Design review of a minibinder against 3,4-dihydroxy-2-butanone 4-phosphate synthase

The starting design is a 64-residue minibinder that lays two helices across a loop-rich surface of bacterial 3,4-dihydroxy-2-butanone 4-phosphate synthase, an enzyme of riboflavin biosynthesis. All structures and binding effects described here are model predictions, and experiments might show something different.

Target sequence: MTLSTIEDALETLARGGMVVVVDDEDRENEGDIIVASEHVTSETIAFMMKHARGLVCIAMEGDRLDALGIPLMVPNNTEYLKTAFTVSVDYIHGTTTGISAADRATTVRALMDEASAAEDFARPGHVFPLRSHPDGVLGRPGHTEAAVDLARMIGKKPSGVICEVANDDGTMARLPDLVVFCELHGLPLISIEELIRYRMRCDQSASAAAA

Starting binder sequence: GKRERFERRLRRLSAAYKRRLRELRRQADEHPEEMDYDEFVRRLRKIIIETYYQFEMIVEDYLS

Predicted structure:
């Protein structure tokens, strides 16, 4: 058994660390690095750029995106199972081009800051918000939803930064590759399937306590 | 100097990237029958990955 427990992943995320989440073979069949958006640093983004080399996105709740006036990139997306990309953004204060690890970390933290206004973000930019399903992984079993759920579970703002893990040859890493990647970098590896089970157990316990 | 050249290259890279994104969005808006969501995401990934590759080369040149 090579998968970590959800509890171990939550402990890592709470310390500001990164975890890898793999989805179902019948869905994307991919692994994404996830870190809570509140804990993102320049070093976090630099690690993703160097070692995962995939698309760097930020999963956010729809209400937050609406408050910042950040719309879906394709307004009439009828394929709800597909990733809900929005218009990309760069924070305009204290940044330069928006592309560096430091600038993207600044943009991520600004997206989480309630003081930020819609006017503080240039469009397009180098950070890609993803609109999360309101029911999390129970409503849509995707990495976007996993990032938001995991951040909420550790008591942080409901947002996580995601980066797809690619192999050195440019192909997408699959579960066997992800096991090696996570062992190499000391990262927990969990599945969305187990996160769904974990949430069901937690929701049942909360309902029982309330009753 | 070296730092000024580095910063200039980054500005040019960012500007080119943003032009490509705007053009992709324009194509998707004007020709939706030619670009379903999967094709849009595929083209988006290509633009971003090529930009990251160029960024990495610019950084490597600066640090070399």
């Amino acid at each position: 058994m090579t998968l970590s427990t959800i509890e171990d992943a939550l402990e890592t995320l709470a310390r500001g660390g990164m975890v890898v989440v793999v989805d179902d073979e019948d869905r994307e069949n991919e692994g994404d690095i996830i870190v809570a958006s509140e804990h993102v640093t320049s070093e976090t983004i630099a690690f993703m750029m160097k070692h995962a080399r995939g698309l760097v996105c930020i999963a956010m709740e729809g209400d937050r995106l609406d408050a910042l006036g950040i719309p879906l990139m394709v307004p009439n997306n009828t394929e709800y199972l597909k990733t809900a990309f929005t218009v990309s953004v760069d924070y305009i204060h204290g940044t330069t081009t928006g592309i560096s690890a430091a600038d993207r970390a600044t943009t991520v933290r600004a997206l989480m800051d309630e003081a930020s206004a819609a006017e503080d973000f240039a469009r397009p930019g180098h950070v890609f918000p993803l609109r999360s399903h309101p029911d999390g992984v129970l409503g849509r079993p995707g990495h976007t939803e996993a990032a938001v759920d995991l951040a909420r579970m550790i008591g942080k703002k409901p947002s996580g930064v995601i980066c797809e893990v690619a192999n050195d040859d440019g192909t997408m890493a699959r579960l066997p590759d992800l096991v090696v990647f996570c062992e190499l970098h000391g990262l927990p590896l969990i599945s969305i399937e187990e996160l769904i089970r974990y949430r069901m157990r937690c929701d049942q316990s909360a309902s029982a306590a309330a009753a | 100097g070296k730092r000024e050249r580095f910063e200039r290259r980054l500005r040019r890279l960012s500007a080119a990237y943003k032009r490509r994104l705007r053009e992709l969005r324009r194509q998707a808006d004007e020709h939706p029958e030619e670009m379903d969501y999967d094709e849009f995401v595929r083209r988006l990934r290509k633009i971003i990955i090529e930009t990251y590759y160029q960024f990495e080369m610019i950084v490597e040149d600066y640090l070399s």

On the binder's first helix, Ser14, Tyr17 and Arg25 hydrogen-bond to the target backbone at Thr97, Gly125 and Met73, respectively. Lys18 pairs with target Asp90 and joins Leu21 and Arg22 around target Pro124. On the second helix, Phe40, Val41, Leu44 and Ile48 cover a nonpolar patch formed by target Leu55, Met73, Val74, Phe85 and Phe128. Binder Asp38, Arg45 and Glu56 form salt bridges with target Lys82, Glu164 and Arg53. Each mutant is compared with its parent, the best design at that point.

Glutamate in place of Arg25, on the first helix, scores about level with the parent. The hydrogen bond to the backbone of target Met73 goes, but glutamate still rests against that residue. The bond appears dispensable in this setting, and the parent is kept.

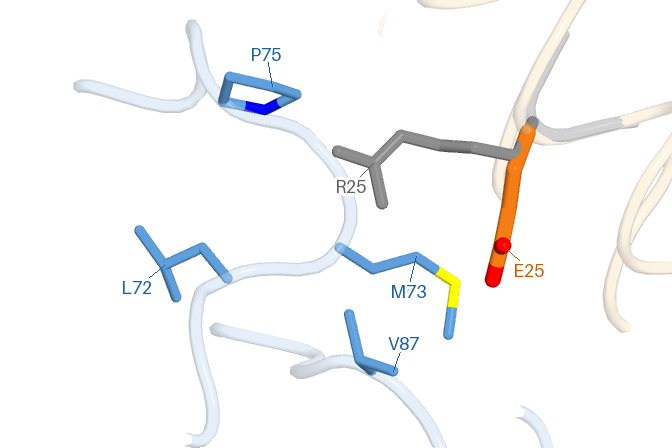
Binder position 25 with the old arginine in gray and the new glutamate in orange, beside target Leu72, Met73, Pro75 and Val87 in blue. Dashes in these pictures mark polar contacts in a single prediction; the discussion ignores those that don't recur across predictions.

Valine in place of Leu21 is computed to be unfavorable. Leucine lies against target Pro124, whereas the mutant cannot be placed reliably on the target. The shorter side chain may fail to reach the proline, and valine is also less suited to a helix. Leu21 stays.

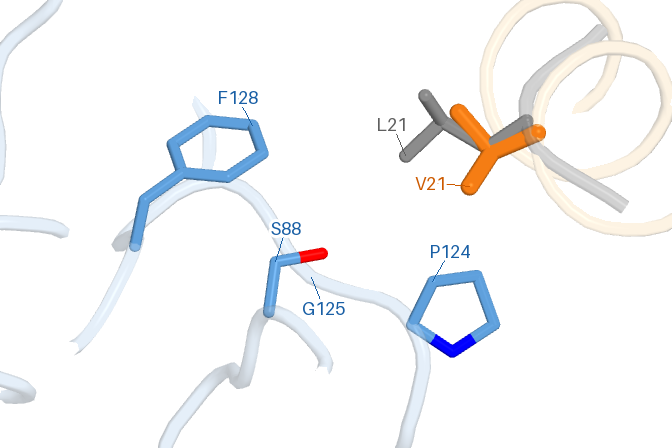
Valine in place of Leu21, with target Ser88, Pro124, Gly125 and Phe128.

With histidine in place of Glu56, on the second helix, the design scores below the parent. Glutamate pairs with target Arg53, a salt bridge that a mostly neutral histidine could not reproduce. That loss is a plausible cause, although the mutant has no dependable pose to check it against. Glu56 is retained.

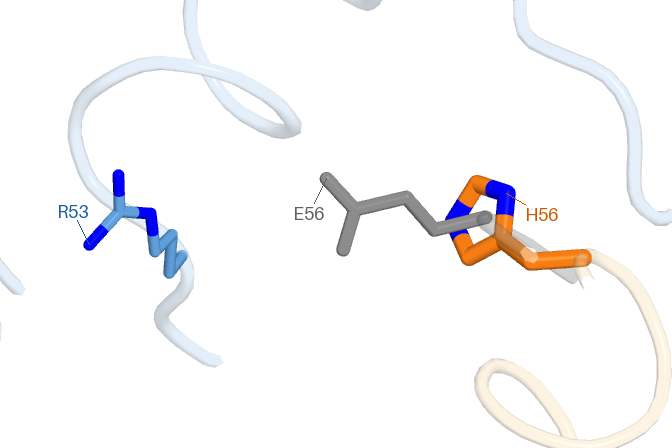
Histidine in place of Glu56, with target Arg53.

Serine in place of Arg11 leaves the score essentially unchanged. Both side chains only graze target Thr97, so there seems to be little here to lose by removing length and charge. The mutation is not carried forward.

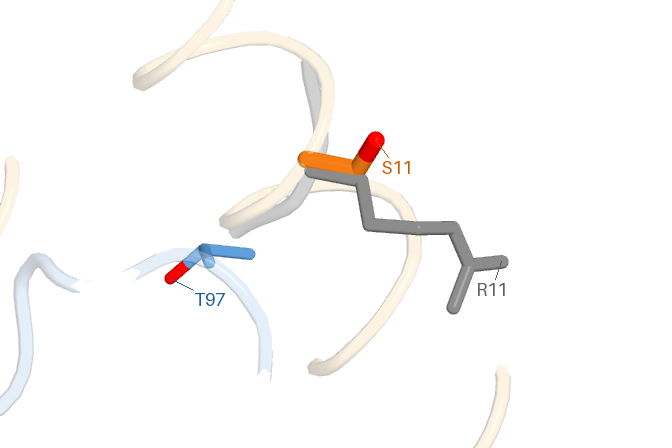
Serine in place of Arg11, with target Thr97.

A mutant with isoleucine in place of Arg22 and tyrosine in place of Phe55 scores far above the parent and replaces it. Isoleucine keeps the contact with target Pro124, whose nonpolar ring may suit a compact hydrocarbon better than a flexible, charged arginine. Tyrosine sits against target Met49 and Ile99 as phenylalanine does, though here without the Ser100 contact. These small differences do not explain so large a gain, and neither mutation can be credited alone.

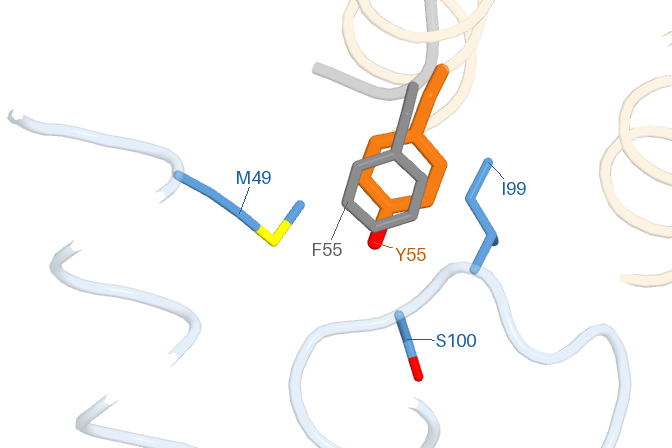
Tyrosine in place of Phe55, with target Met49, Ile99 and Ser100.

Valine in place of both Leu10 and Ile48 is superior by the score, and both mutations pass into the parent. On the first helix, Val10 settles against target Thr97, which leucine only brushes. On the second, Val48 keeps isoleucine's contacts with target Leu55 and Phe128 with one carbon fewer. The benefit could come from either site.

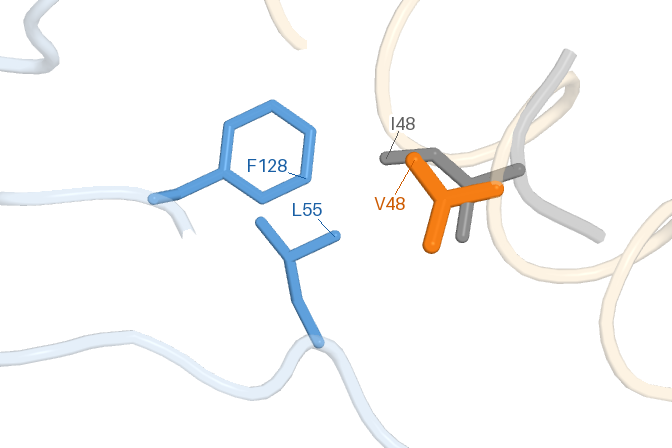
Valine in place of Ile48, with target Leu55 and Phe128.

Lysine in place of Arg11, together with aspartate in place of Arg25, is computed to be strongly unfavorable and is set aside. In this parent, Arg25 hydrogen-bonds to the backbone of target Leu72 and Met73 and lies along Met73 and Val87, while Arg11 hardly meets the target. The mutant yields no reliable pose. Aspartate is the likelier cause, but glutamate's earlier tolerance suggests that short reach or poor helix formation matters more than charge alone.

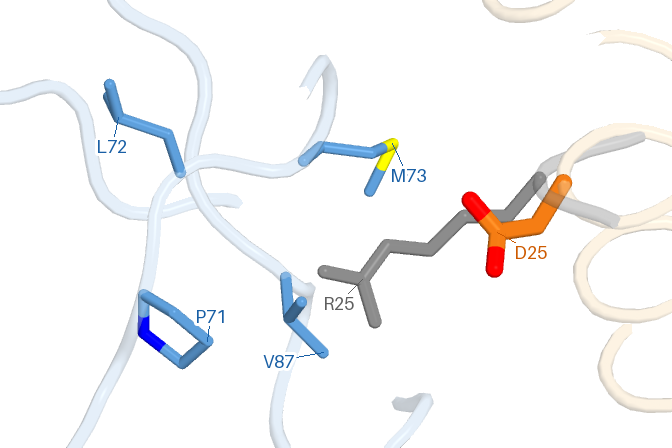
Aspartate in place of Arg25, overlaid on the parent's pose, with target Pro71, Leu72, Met73 and Val87.

Asparagine in place of Asp38 is computed to be neutral. The salt bridge with target Lys82 dwindles to a glancing contact, which suggests that this charge pair adds little, as is common for salt bridges open to water. The parent keeps its aspartate.

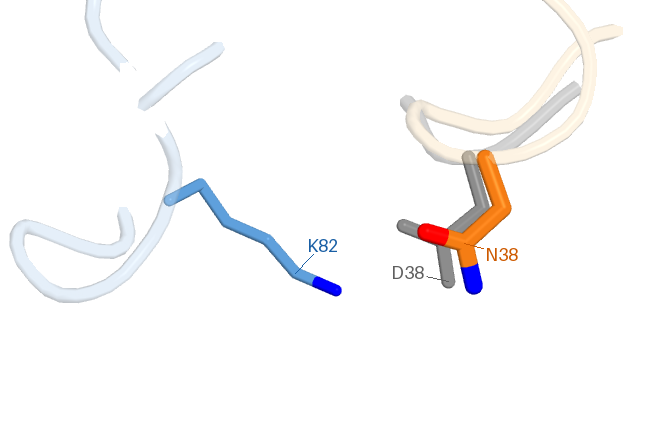
Asparagine in place of Asp38, with target Lys82.

The combination of tyrosine in place of Leu21 and asparagine in place of Arg45 scores far below the parent, and neither is adopted. The model gives no trustworthy placement for this mutant. Tyrosine may crowd leucine's seat on target Pro124, and asparagine lacks the charge for arginine's salt bridge with target Glu164. Either change, or both, could be responsible.

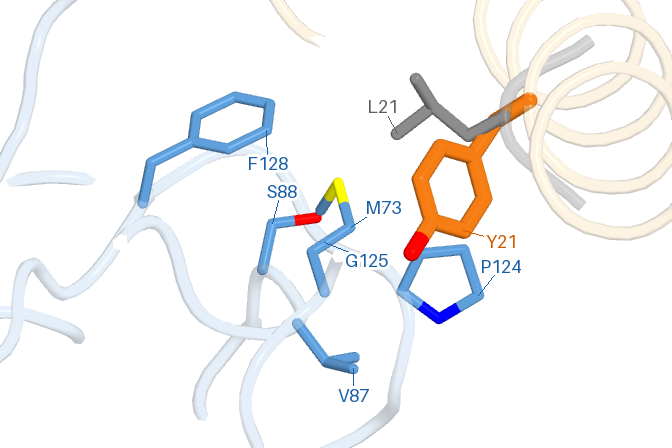
Tyrosine in place of Leu21, overlaid on the parent's pose, with target Met73, Val87, Ser88, Pro124, Gly125 and Phe128.

Aspartate in place of Ser14, with isoleucine in place of Asp29, is markedly inferior by the score, so the parent stands. Ser14 fits against target Thr97, whereas Asp29 scarcely reaches target Pro75. An aspartate at position 14 would bring extra bulk and a negative charge into the neighborhood of target Asp90. Crowding or repulsion is therefore possible, though the mutant's pose is too uncertain to show either.

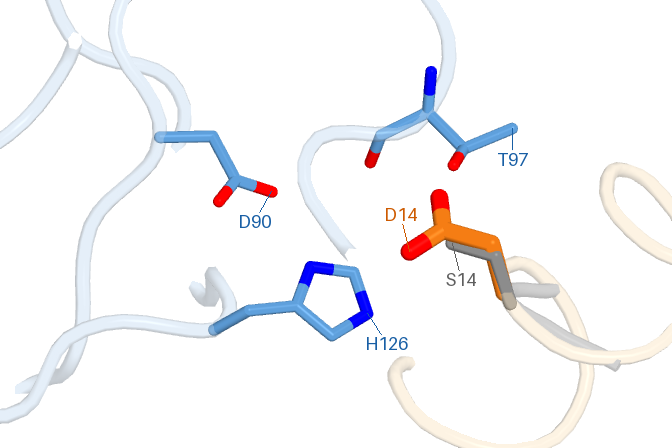
Aspartate in place of Ser14, overlaid on the parent's pose, with target Asp90, Thr97 and His126.

With aspartate in place of Arg25 and valine in place of Leu44, the mutant scores far below the parent and is dropped. In the parent, Arg25 holds the target loop at Leu72 and Met73, and Leu44 nestles among target Met73, Phe85 and Phe128. The mutant is modelled in a different pose, with Asp25 against target Met200 and Val44 against target Glu193 and Ile196. Shortening two side chains that both meet Met73 may undermine the original site, but their separate effects are unknown.

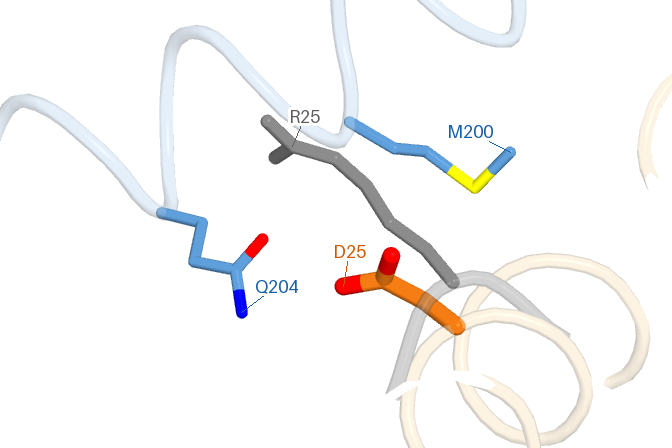
Aspartate in place of Arg25, with the parent overlaid on the mutant's pose, beside target Met200 and Gln204.

Isoleucine in place of Asp29, on its own, is computed to be favorable and joins the parent. It makes a full contact with target Pro75, plausibly because a nonpolar side chain suits the proline ring. Elsewhere, binder Leu21 gains contact with target Phe128, and binder Tyr37 gains a hydrogen bond to the backbone of target Phe85 while losing its packing against Thr83. This result points to Asp14 as the liability in the earlier pairing.

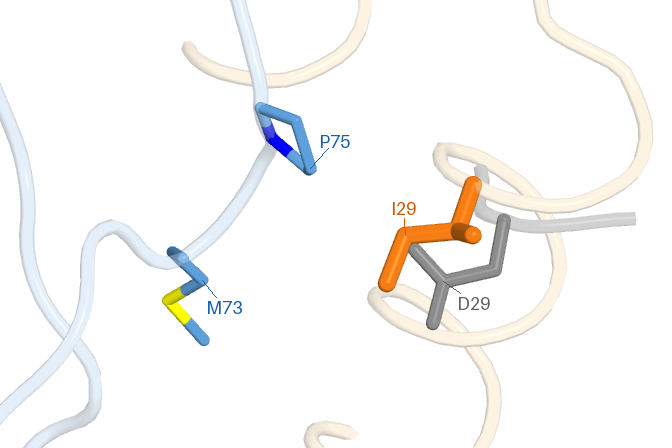
Isoleucine in place of Asp29, with target Met73 and Pro75.

Phenylalanine in place of Leu21 plus histidine in place of Arg25 is inferior by the score, leaving the parent as it is. Phenylalanine keeps target Pro124 and reaches Met73 but gives up Phe128. Histidine preserves the hydrogen bond and packing at target Met73, yet loses Leu72 and Val87. These losses may outweigh the gains, which include added packing of binder Arg45 against target Glu164.

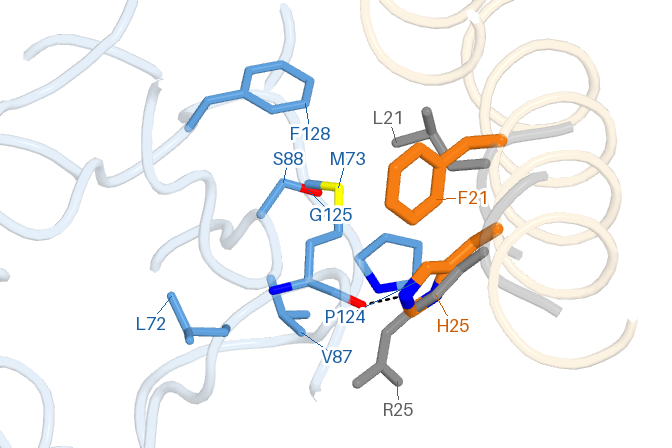
Phenylalanine in place of Leu21 and histidine in place of Arg25, with target Leu72, Met73, Val87, Ser88, Pro124, Gly125 and Phe128.

Aspartate in place of Tyr52, on the second helix, scores above the parent and is carried forward. Tyrosine simply leans on target Arg104, whereas aspartate forms a salt bridge with it, so matching the charge probably helps. Binder Lys18 also acquires a hydrogen bond to the backbone of target Thr97.

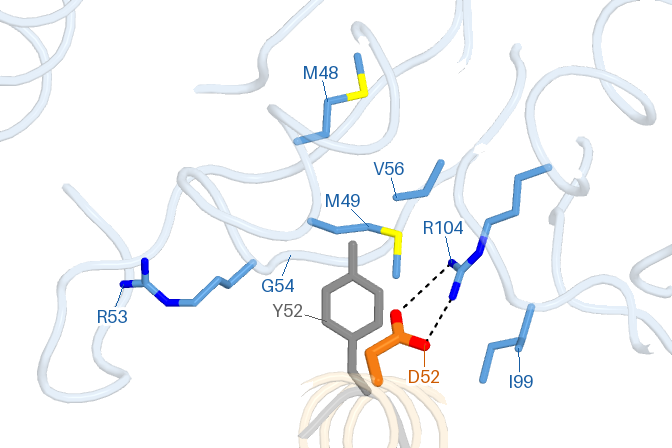
Aspartate in place of Tyr52, with target Met48, Met49, Arg53, Gly54, Val56, Ile99 and Arg104.

Tryptophan in place of Ile49, along with tyrosine in place of Asp52, is computed to be unfavorable, and neither is kept. Despite its size, tryptophan only skims target Arg53, as isoleucine does. Tyrosine rests on target Arg104 and hydrogen-bonds to it, but the salt bridge is gone, as is the bond from binder Lys18 to target Thr97. Undoing the preceding mutation is the simplest explanation.

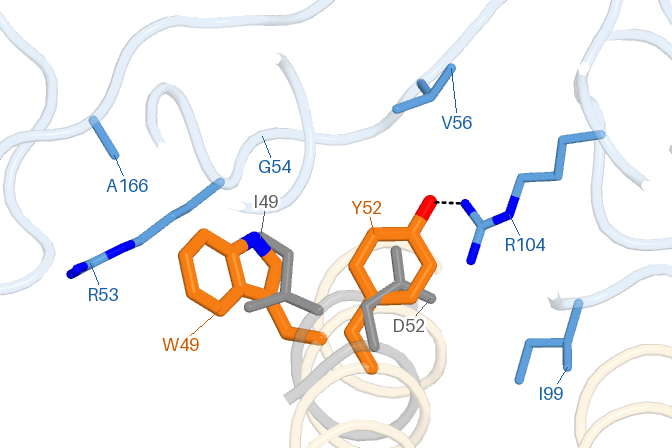
Tyrosine in place of Asp52 and tryptophan in place of Ile49, with target Arg53, Gly54, Val56, Ile99, Arg104 and Ala166.

Methionine in place of Leu13 scores about the same as the parent. The longer side chain lies against target Ile99, which leucine hardly reaches, while binder Lys18 loses its hydrogen bond to target Thr97. The two changes may cancel or may both be minor, and Leu13 remains.

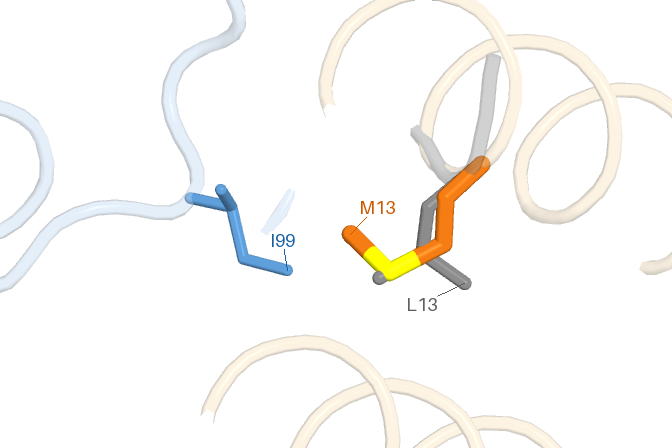
Methionine in place of Leu13, with target Ile99.

The best design overall carries Val10, Ile22, Ile29, Val48, Asp52 and Tyr55. It scores far above the start, and its interface is predicted with confidence.

Final binder sequence: GKRERFERRVRRLSAAYKRRLIELRRQAIEHPEEMDYDEFVRRLRKIVIETDYQYEMIVEDYLS

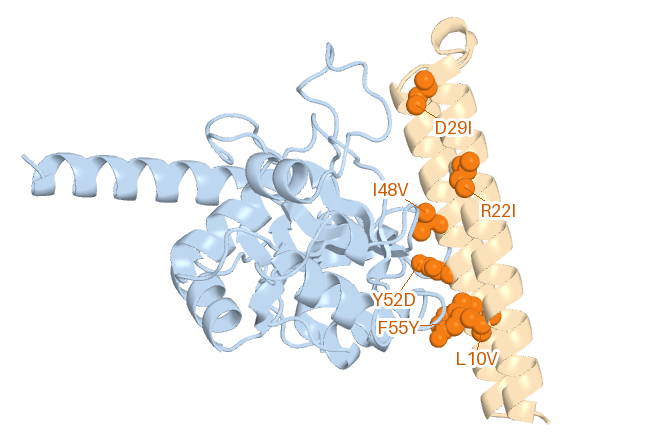
The whole final complex, with the target in pale blue, the binder in pale orange and the side chains that differ from the start as orange spheres.

Against this target, the predictions favor a first helix with aliphatic side chains facing the two prolines: Leu21 and Ile22 at target Pro124, and Ile29 at target Pro75. Around them, the best design has Val10 against target Thr97, a small Ser14 bonded to target His126, and Tyr17, Lys18 and Arg25 bonded to the target's loop backbones. Its second helix uses Tyr37 for further backbone bonds, covers the nonpolar patch with Phe40, Val41, Leu44 and Val48, and sets Tyr55 against target Met49, Ile99 and Ser100. Support for Val10, Ile22, Val48 and Tyr55 comes only from paired mutations, and the roles of positions 17, 18, 37, 40 and 41 rest on modelled contacts alone.

Among charged positions, the predictions favor aspartate at 52, facing target Arg104. They also prefer glutamate to histidine at 56, although its starting salt bridge is absent from the final model. Binder Arg45 keeps its pairing with target Glu164, while the charge at 38 appears optional. The changes to avoid, by these predictions, are valine at 21 and, on evidence from paired mutations, aromatic rings at 21, aspartate at 14 or 25, and shorter side chains at 44 and 45.